# Fitting an antibody Fv to a LuxR-type helix-turn-helix domain

The chemical problem at this site is that hydrophobic side chains sit among charges of both signs and exposed backbone, spread over short helices and their connecting loops. A binder has to cover the greasy parts without stranding the polar groups beside them. The target is an HTH luxR-type domain-containing protein from Comamonas testosteroni, possibly just one domain of it.

Target sequence: MLRERFKSLTPREFEALRYYVRGGSLAEIAERLNRSIKTVGSQKMTAMRKLEAKSNQELMAFCLNSGMFHQ

Starting Fv: VH: QVQLQQSGPGLVKPSGTLSLTCAVSGASVSGGYVWSWVRQSPGRGLEWIGGIYSTGRTNYSPSLKSRVTMSVDQPKNQFSLHLTSVTAADTAVYYCARHDWDNAYWGQGTLVTVSS VL: DIQLTQSPSSLSVSVGDRVTITCRASQAIKDLLAWYQQKPGKAPKLLLYAADELASGVPSRFSGSGSGTDFTLTISSLQPEDFATYYCQHLGSRRFFGGGTKVEIK

Co-folded model of the target and the binder:
Amino acid sequence: MLRERFKSLTPREFEALRYYVRGGSLAEIAERLNRSIKTVGSQKMTAMRKLEAKSNQELMAFCLNSGMFHQ
Amino acid sequence: QVQLQQSGPGLVKPSGTLSLTCAVSGASVSGGYVWSWVRQSPGRGLEWIGGIYSTGRTNYSPSLKSRVTMSVDQPKNQFSLHLTSVTAADTAVYYCARHDWDNAYWGQGTLVTVSS
Amino acid sequence: DIQLTQSPSSLSVSVGDRVTITCRASQAIKDLLAWYQQKPGKAPKLLLYAADELASGVPSRFSGSGSGTDFTLTISSLQPEDFATYYCQHLGSRRFFGGGTKVEIK
């Protein structure tokens, strides 16, 4: 179920989550990836919706439990 | 709703350590947010001091980096600021804050005076 | 590090005036800019994020524009409650503020 939801993420959404899990703020992610913060914010919100994460805490737990994010 | 409540002494002696704590309600300090400190000297502008992330990673203003530390106390749901070797130039109102990308929450402010 | 230069440092204006405040970044920052309002004795209040997006509960007379290095905050018709100091802030990894612009009654 959760692994299937991760398959629905776009490459850019997945990339944003990877930095987020390592403790990056959305602003830092936008800066690092050379994207607008509106774009990164939308990518995170869309990823949360696809993963059915209702909070940042739940999102973090989902990512860490998935085994798809290291470091 | 999210609320930030500051505590700590308002008077610090020169060369001492300024220590402030921000208690969080309505959210968890480990909830994937940036927790920051900002100060404002009397009659002057806002100065960003630094921030601490939910993972414990910190990012400090270069001008203060050598004297500042921040920490998170997860059991108490608090985050803290320590500024060492203070001088009169560190006299300011200190604010804690949570900065989301589309919102911001601020503590009530604490005037800290550095004086003998 | 990004330096933000606000201008003017102060304005004397009347109720109903159109007010424009500028913020210049030392290098391009895309939309990584926020605007705050601060009244004496109060914590800052977020007005705009991502250069031009209104924060929740902020009146539509406030607007922002800009991308890259040059940003503006506009108040289309100043109200009595808008006399305050305004700050821009970089939203990057280091969140430096501009020097502020005091908007006061003429």

All the effects described here were computed from the interfaces of predicted structures, and none was measured. HC and LC denote the binder's heavy and light chains, numbered sequentially along each chain. Each candidate was built on the best design so far, called the reference, and compared with it.

In the starting model, the HC lay against target Y20, the G23 to S25 loop and E28, with its CDR-H3 reaching target L26 and I37. The LC covered target E31 and the stretch from N34 to K38.

## LC K30R + G92R

Owing to LC K30R + G92R, the complex was predicted to weaken. LC K30 in CDR-L1 had rested against target N34 and R35, while LC G92 in CDR-L3 had grazed target E31. The candidate could not be placed reliably, so its new contacts were unknown. Arginine might have lacked room where glycine had been, but the pair did not separate the two effects. Neither substitution was kept.

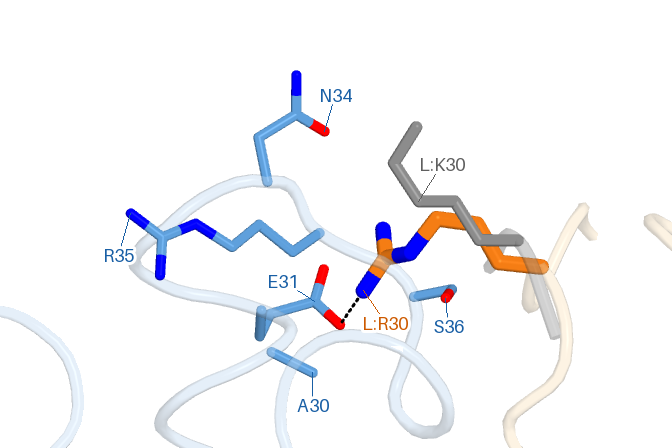
LC K30R near target E31, N34, R35 and S36, with the old side chain gray, the new one orange and the target's residues blue. In every panel, a dashed line is a polar contact in that particular model; a bond that most other predictions lack is treated as absent in the text.

## HC G31S + G32S

HC G31S + G32S is worth a look, because it didn't move predicted binding to the target. In CDR-H1, HC S32 leaned on target Y20 in place of the glycine's backbone hydrogen bond, and HC S31 found no lasting partner where the glycine had skimmed target Y20, N56 and Q57. HC Y33, V34 and W101 also lost some packing. The loop seemed to tolerate small polar side chains without profiting from them, and the reference stayed.

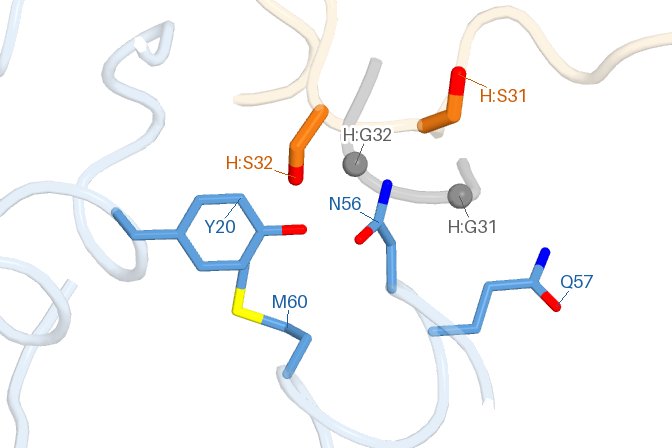
HC G31S + G32S beside target Y20, N56, Q57 and M60.

## LC D31E + S93N

For the mutant LC D31E + S93N, predicted target binding was greatly diminished. LC D31 had sat against target S36 and I37, hydrogen bonding to the backbone of I37 and K38, and LC S93 had hydrogen bonded to target E31. No trustworthy pose emerged. Aspartate is well suited to accepting backbone NH groups at the start of a helix, and glutamate's extra methylene may have overshot, although the asparagine could also have contributed. The pair was dropped.

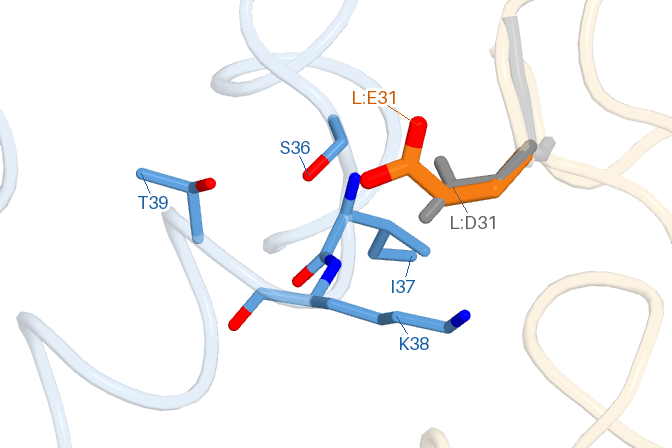
LC D31E, laid onto the earlier design's pose, with target S36, I37, K38 and T39.

## LC L32A

With the reference as the baseline, LC L32A raised predicted affinity for the target. The CDR-L1 leucine had touched target A27, E31 and I37, whereas alanine touched only I37. Meanwhile LC A50 gained contact with target I37 and LC K30 hydrogen bonded to target N34, at the cost of the HC G32 bond to target Y20 and the LC E53 salt bridge to target K38. Removing bulk plausibly let the LC settle more comfortably around the isoleucine. This candidate became the reference.

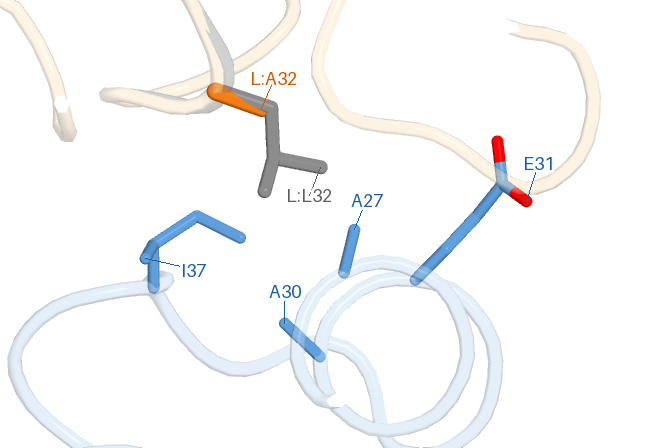
LC L32A facing target A27, A30, E31 and I37.

## HC Y53F

Given HC Y53F, the binder was expected to bind the target about as well as before. The CDR-H2 tyrosine had lain along target G23, G24 and E28 and hydrogen bonded to E28. Phenylalanine, lacking the hydroxyl, retained only the G23 contact. That bond apparently added little, perhaps because HC R57 also served the same glutamate. Tyrosine stayed.

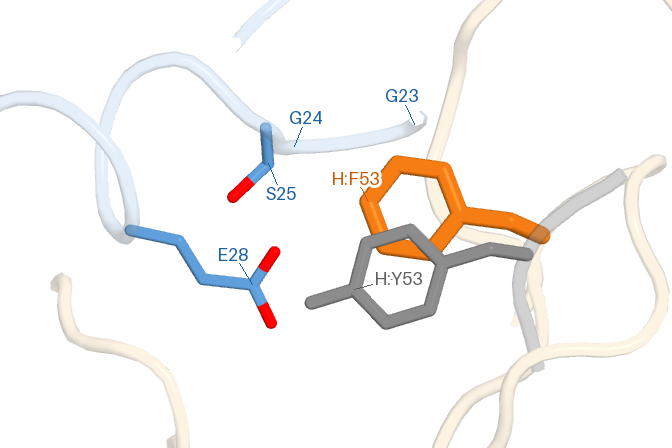
HC Y53F alongside target G23, G24, S25 and E28.

## LC K30R + A32N

With LC K30R + A32N, the modelled complex weakened sharply. LC K30 had lined target N34 to S36 and LC A32 had met target I37, but the candidate had no dependable pose. Asparagine would put a larger, polar group against a hydrocarbon side chain, which is a plausible, though not isolated, cause. Both substitutions were discarded.

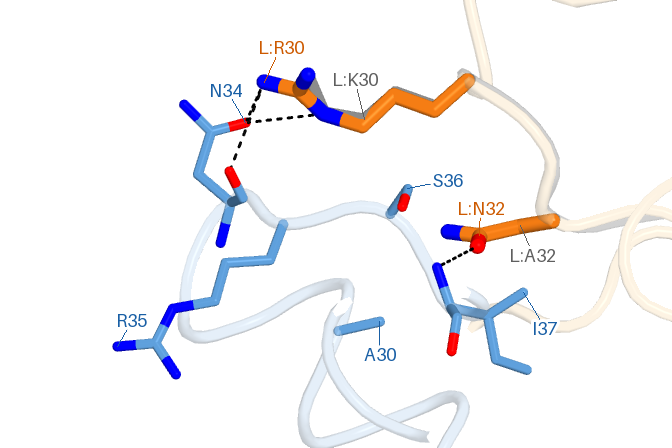
LC K30R + A32N near target N34, R35, S36 and I37.

## LC D52W + L91R

LC D52W + L91R deserves a look, because it severely impaired predicted binding. LC D52 in CDR-L2 had formed a salt bridge with target K38, and LC L91 in CDR-L3 had brushed target A27 and I37. Again the placement was too uncertain to read contacts from. Tryptophan could not replace the negative charge, and arginine brought a positive one toward a nonpolar patch, so either might have done the damage. The reference was unchanged.

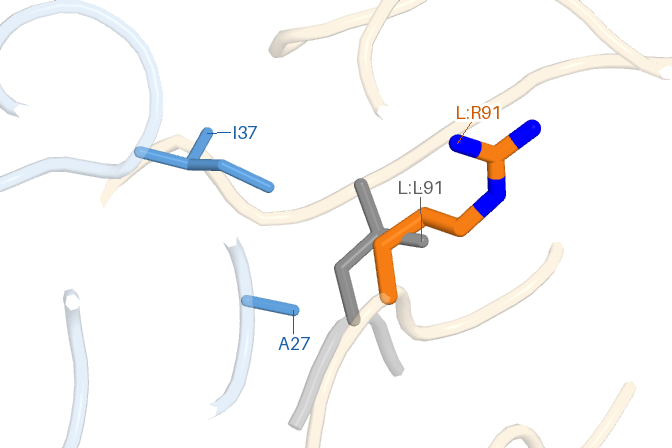
LC L91R with target A27 and I37.

## HC G32W + LC S93T

In the mutant HC G32W + LC S93T, computed target binding was preserved. Tryptophan lay against target Y20 and N56, where glycine had only skimmed Y20. Threonine kept the serine's hydrogen bonding to target E31 but not its contact with E28. HC V34 lost target S25, and LC K30 lost its bond to target N34. There was evidently room at HC 32, though gains and losses may have cancelled. The pair was not adopted.

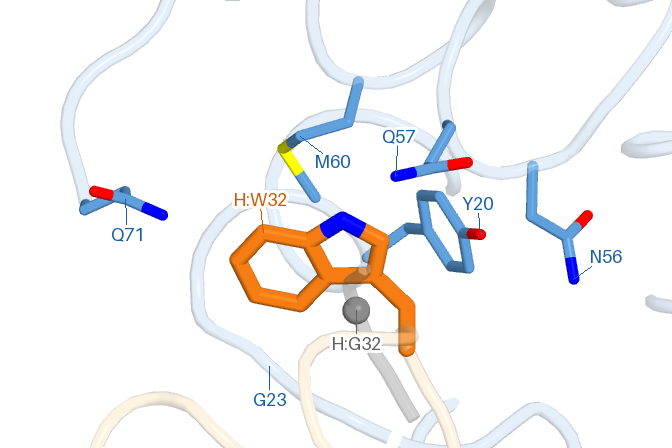
HC G32W near target Y20, G23, N56, Q57 and M60.

## HC G32N + W101L

Relative to the reference, HC G32N + W101L raised predicted affinity. HC N32 nestled against target Y20 and G23 and hydrogen bonded to the backbone of Y20 and G24, a natural job for a short amide. In CDR-H3, tryptophan's contact with target L26 gave way to leucine's with I37.

LC A50 also gained a backbone hydrogen bond to target K38, while HC Y33, HC V34 and LC K30 lost interactions with target N56, S25 and N34, respectively. Neither substitution could be credited alone, and both entered the new reference.

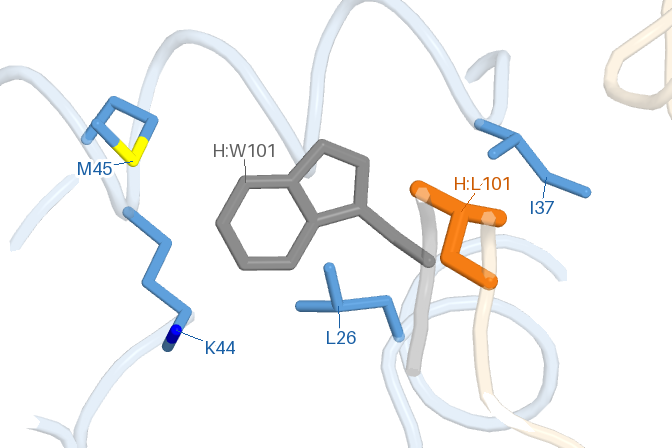
HC W101L among target L26, I37, K44 and M45.

## HC N32K + LC K30S

If given HC N32K + LC K30S, the binder was expected to bind much worse. HC K32 retained the asparagine's backbone bonds and packing and also reached target M60. LC S30, however, only grazed target S36, where lysine had run along N34, R35 and S36. The contacts pointed to the shortened LC side chain, though a cost from the new HC charge could not be excluded. Neither was kept.

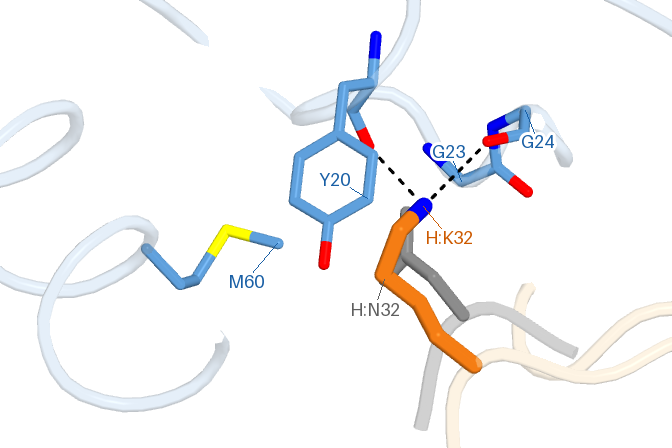
HC N32K beside target Y20, G23, G24 and M60.

## LC K30R

With LC K30R alone, the complex was predicted to hold together much as before. Arginine covered target N34 to S36 as lysine had, adding hydrogen bonds to N34 and the R35 backbone for no clear benefit. Either long basic residue seemed to suit this loop. That cast suspicion on LC G92R and A32N in the earlier pairs, although those had different backgrounds. Lysine remained.

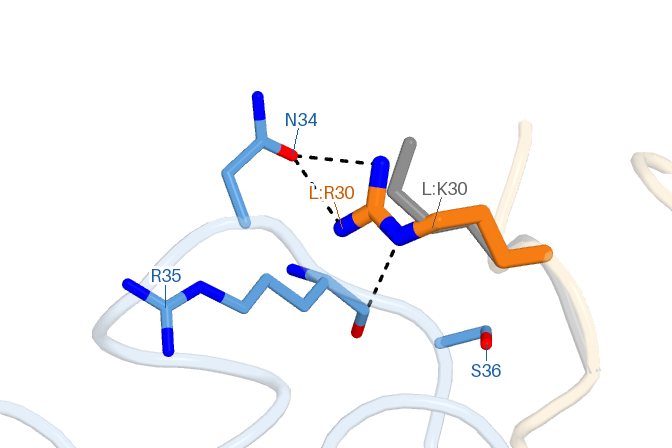
LC K30R along target N34, R35 and S36.

## HC N32I + LC S93H

HC N32I + LC S93H merits a look, because it impaired modelled binding. Isoleucine still touched target Y20 but lost the hydrogen bonds to the target backbone and the G23 contact. Histidine kept the bonding to target E31 and added packing against E28 and E31, while LC R95 gained a bond to target S25. Losing the polar group at HC 32 was the likelier cause, though it was not isolated. The reference stood.

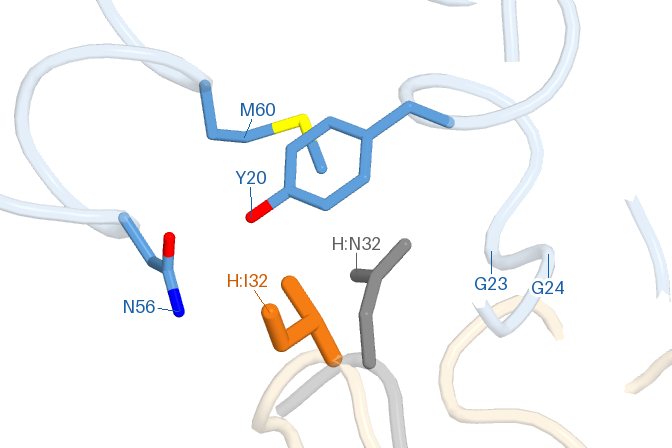
HC N32I near target Y20, G23, G24, N56 and M60.

## HC H99F + LC L91I

For the mutant HC H99F + LC L91I, predicted target binding was enhanced. Neither histidine nor phenylalanine at HC 99 in CDR-H3 made lasting target contact, and LC I91 met target I37 just as leucine had. LC K30 regained its bond to target N34 and LC S93 its contact with target E28. Against that, HC N32 lost its bond to target G24, HC L101 left target I37, and LC A50 lost its bond to target K38.

These exchanges did not explain the gain, which may have come from subtler loop packing. The pair was carried forward as the reference.

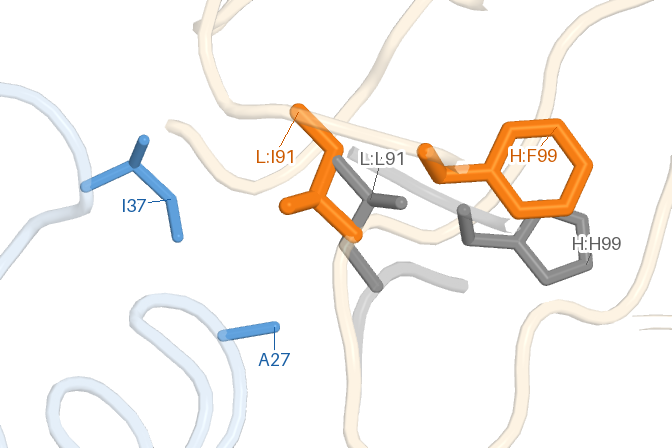
HC H99F + LC L91I, shown with target A27 and I37.

## LC K30R + S93G

Against the new reference, LC K30R + S93G kept predicted affinity at baseline. Arginine again added a bond to the target R35 backbone. Glycine gave up the serine's side-chain bond to target E31 and its contact with E28, but its own backbone still bonded to E31. The hydroxyl therefore looked dispensable, at least in this pairing. Neither substitution was adopted.

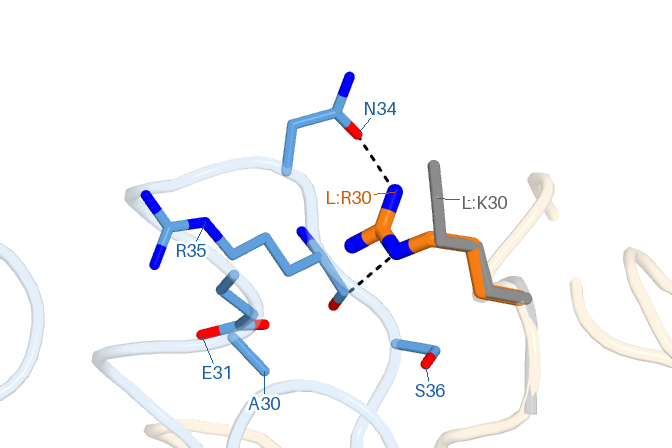
LC K30R with target E31, N34, R35 and S36.

## LC K30D + D31E

Given LC K30D + D31E, the binder was expected to bind far worse. The original CDR-L1 pair had held target N34 through K38, and the candidate yielded no credible pose. It combined a short, oppositely charged residue at LC 30 with a longer acid at LC 31. Both shortening LC 30 and lengthening LC 31 had featured in earlier steep losses, so either could have been responsible. Both were rejected.

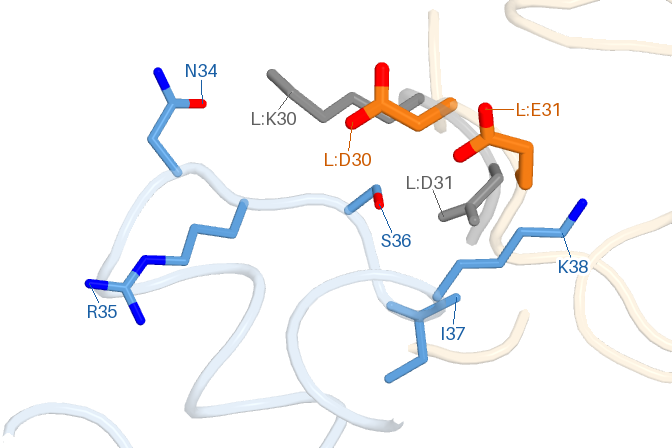
LC K30D + D31E beside target N34, R35, S36, I37 and K38.

## LC E53S + S93G

After LC E53S + S93G, the modelled complex stayed about as strong as before. LC E53 in CDR-L2 had rested on target K38, which serine scarcely reached, and LC G93 again kept only the backbone bond to target E31. With LC D52 still available to pair with the lysine, the neighboring acid seemed expendable. The reference did not change.

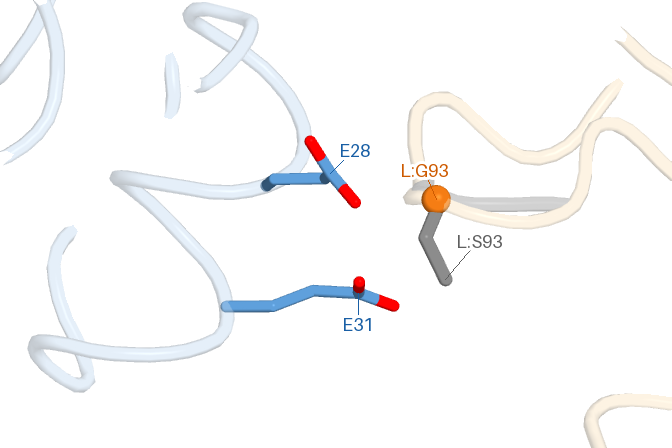
LC S93G near target E28 and E31.

## HC R57I + LC G92A

HC R57I + LC G92A is worth a look, because it impaired predicted binding. Isoleucine in CDR-H2 lost the arginine's salt bridge to target E28 and found no replacement, while alanine skimmed target A27 and E31 as glycine had. HC L101 regained target I37, but HC N32 lost target M60 and LC S93 lost target E28. The missing salt bridge was the simplest explanation, though alanine might have hindered the loop. Neither was kept.

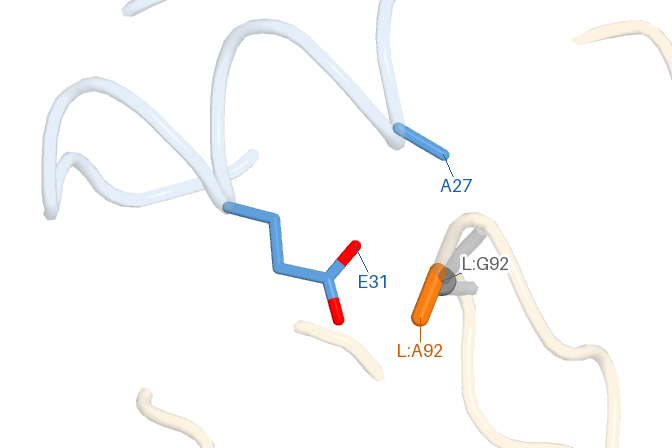
LC G92A next to target A27 and E31.

## The resulting design

The best design overall carried HC G32N + H99F + W101L and LC L32A + L91I. It was predicted to bind far better than the starting Fv, with moderate confidence in the modelled interface.

Final Fv: VH: QVQLQQSGPGLVKPSGTLSLTCAVSGASVSGNYVWSWVRQSPGRGLEWIGGIYSTGRTNYSPSLKSRVTMSVDQPKNQFSLHLTSVTAADTAVYYCARFDLDNAYWGQGTLVTVSS VL: DIQLTQSPSSLSVSVGDRVTITCRASQAIKDALAWYQQKPGKAPKLLLYAADELASGVPSRFSGSGSGTDFTLTISSLQPEDFATYYCQHIGSRRFFGGGTKVEIK

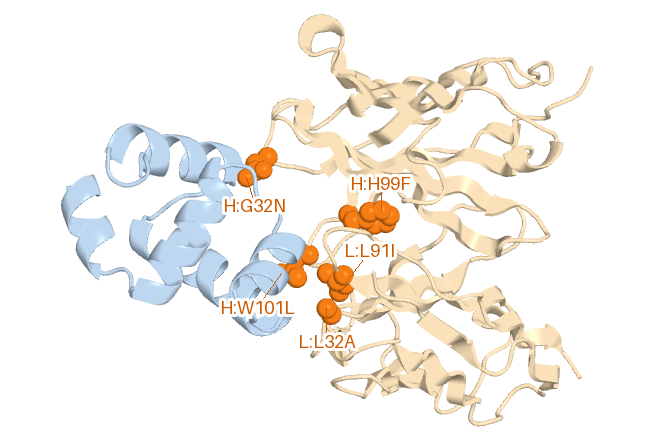
The whole final complex, with the target pale blue, the binder pale orange and side chains that differ from the start as orange spheres.

## What this target wants from a binder

The predictions favored a close fit to target N34 through K38. That meant a long basic side chain at LC 30, aspartate at LC 31 for the target backbone, and small alanine at LC 32, the only gain traced to a single substitution. Nonpolar LC A50 and I91 completed the surroundings of target I37, and LC D52 paired with target K38.

On the HC side, the models favored asparagine at 32 for the backbone of target Y20, leucine at 101 near target L26, phenylalanine at 99, and arginine at 57 opposite target E28, all judged in pairs. The HC Y53 hydroxyl and the LC E53 side chain mattered less. LC 93 bonded to target E31 through its backbone and tolerated glycine or threonine.

With the caveat that these too came in pairs, the predictions argued against shortening LC 30, lengthening LC 31, removing the charges at LC 52 or HC 57, placing isoleucine at HC 32, enlarging LC G92, and bringing polar or charged bulk toward target I37.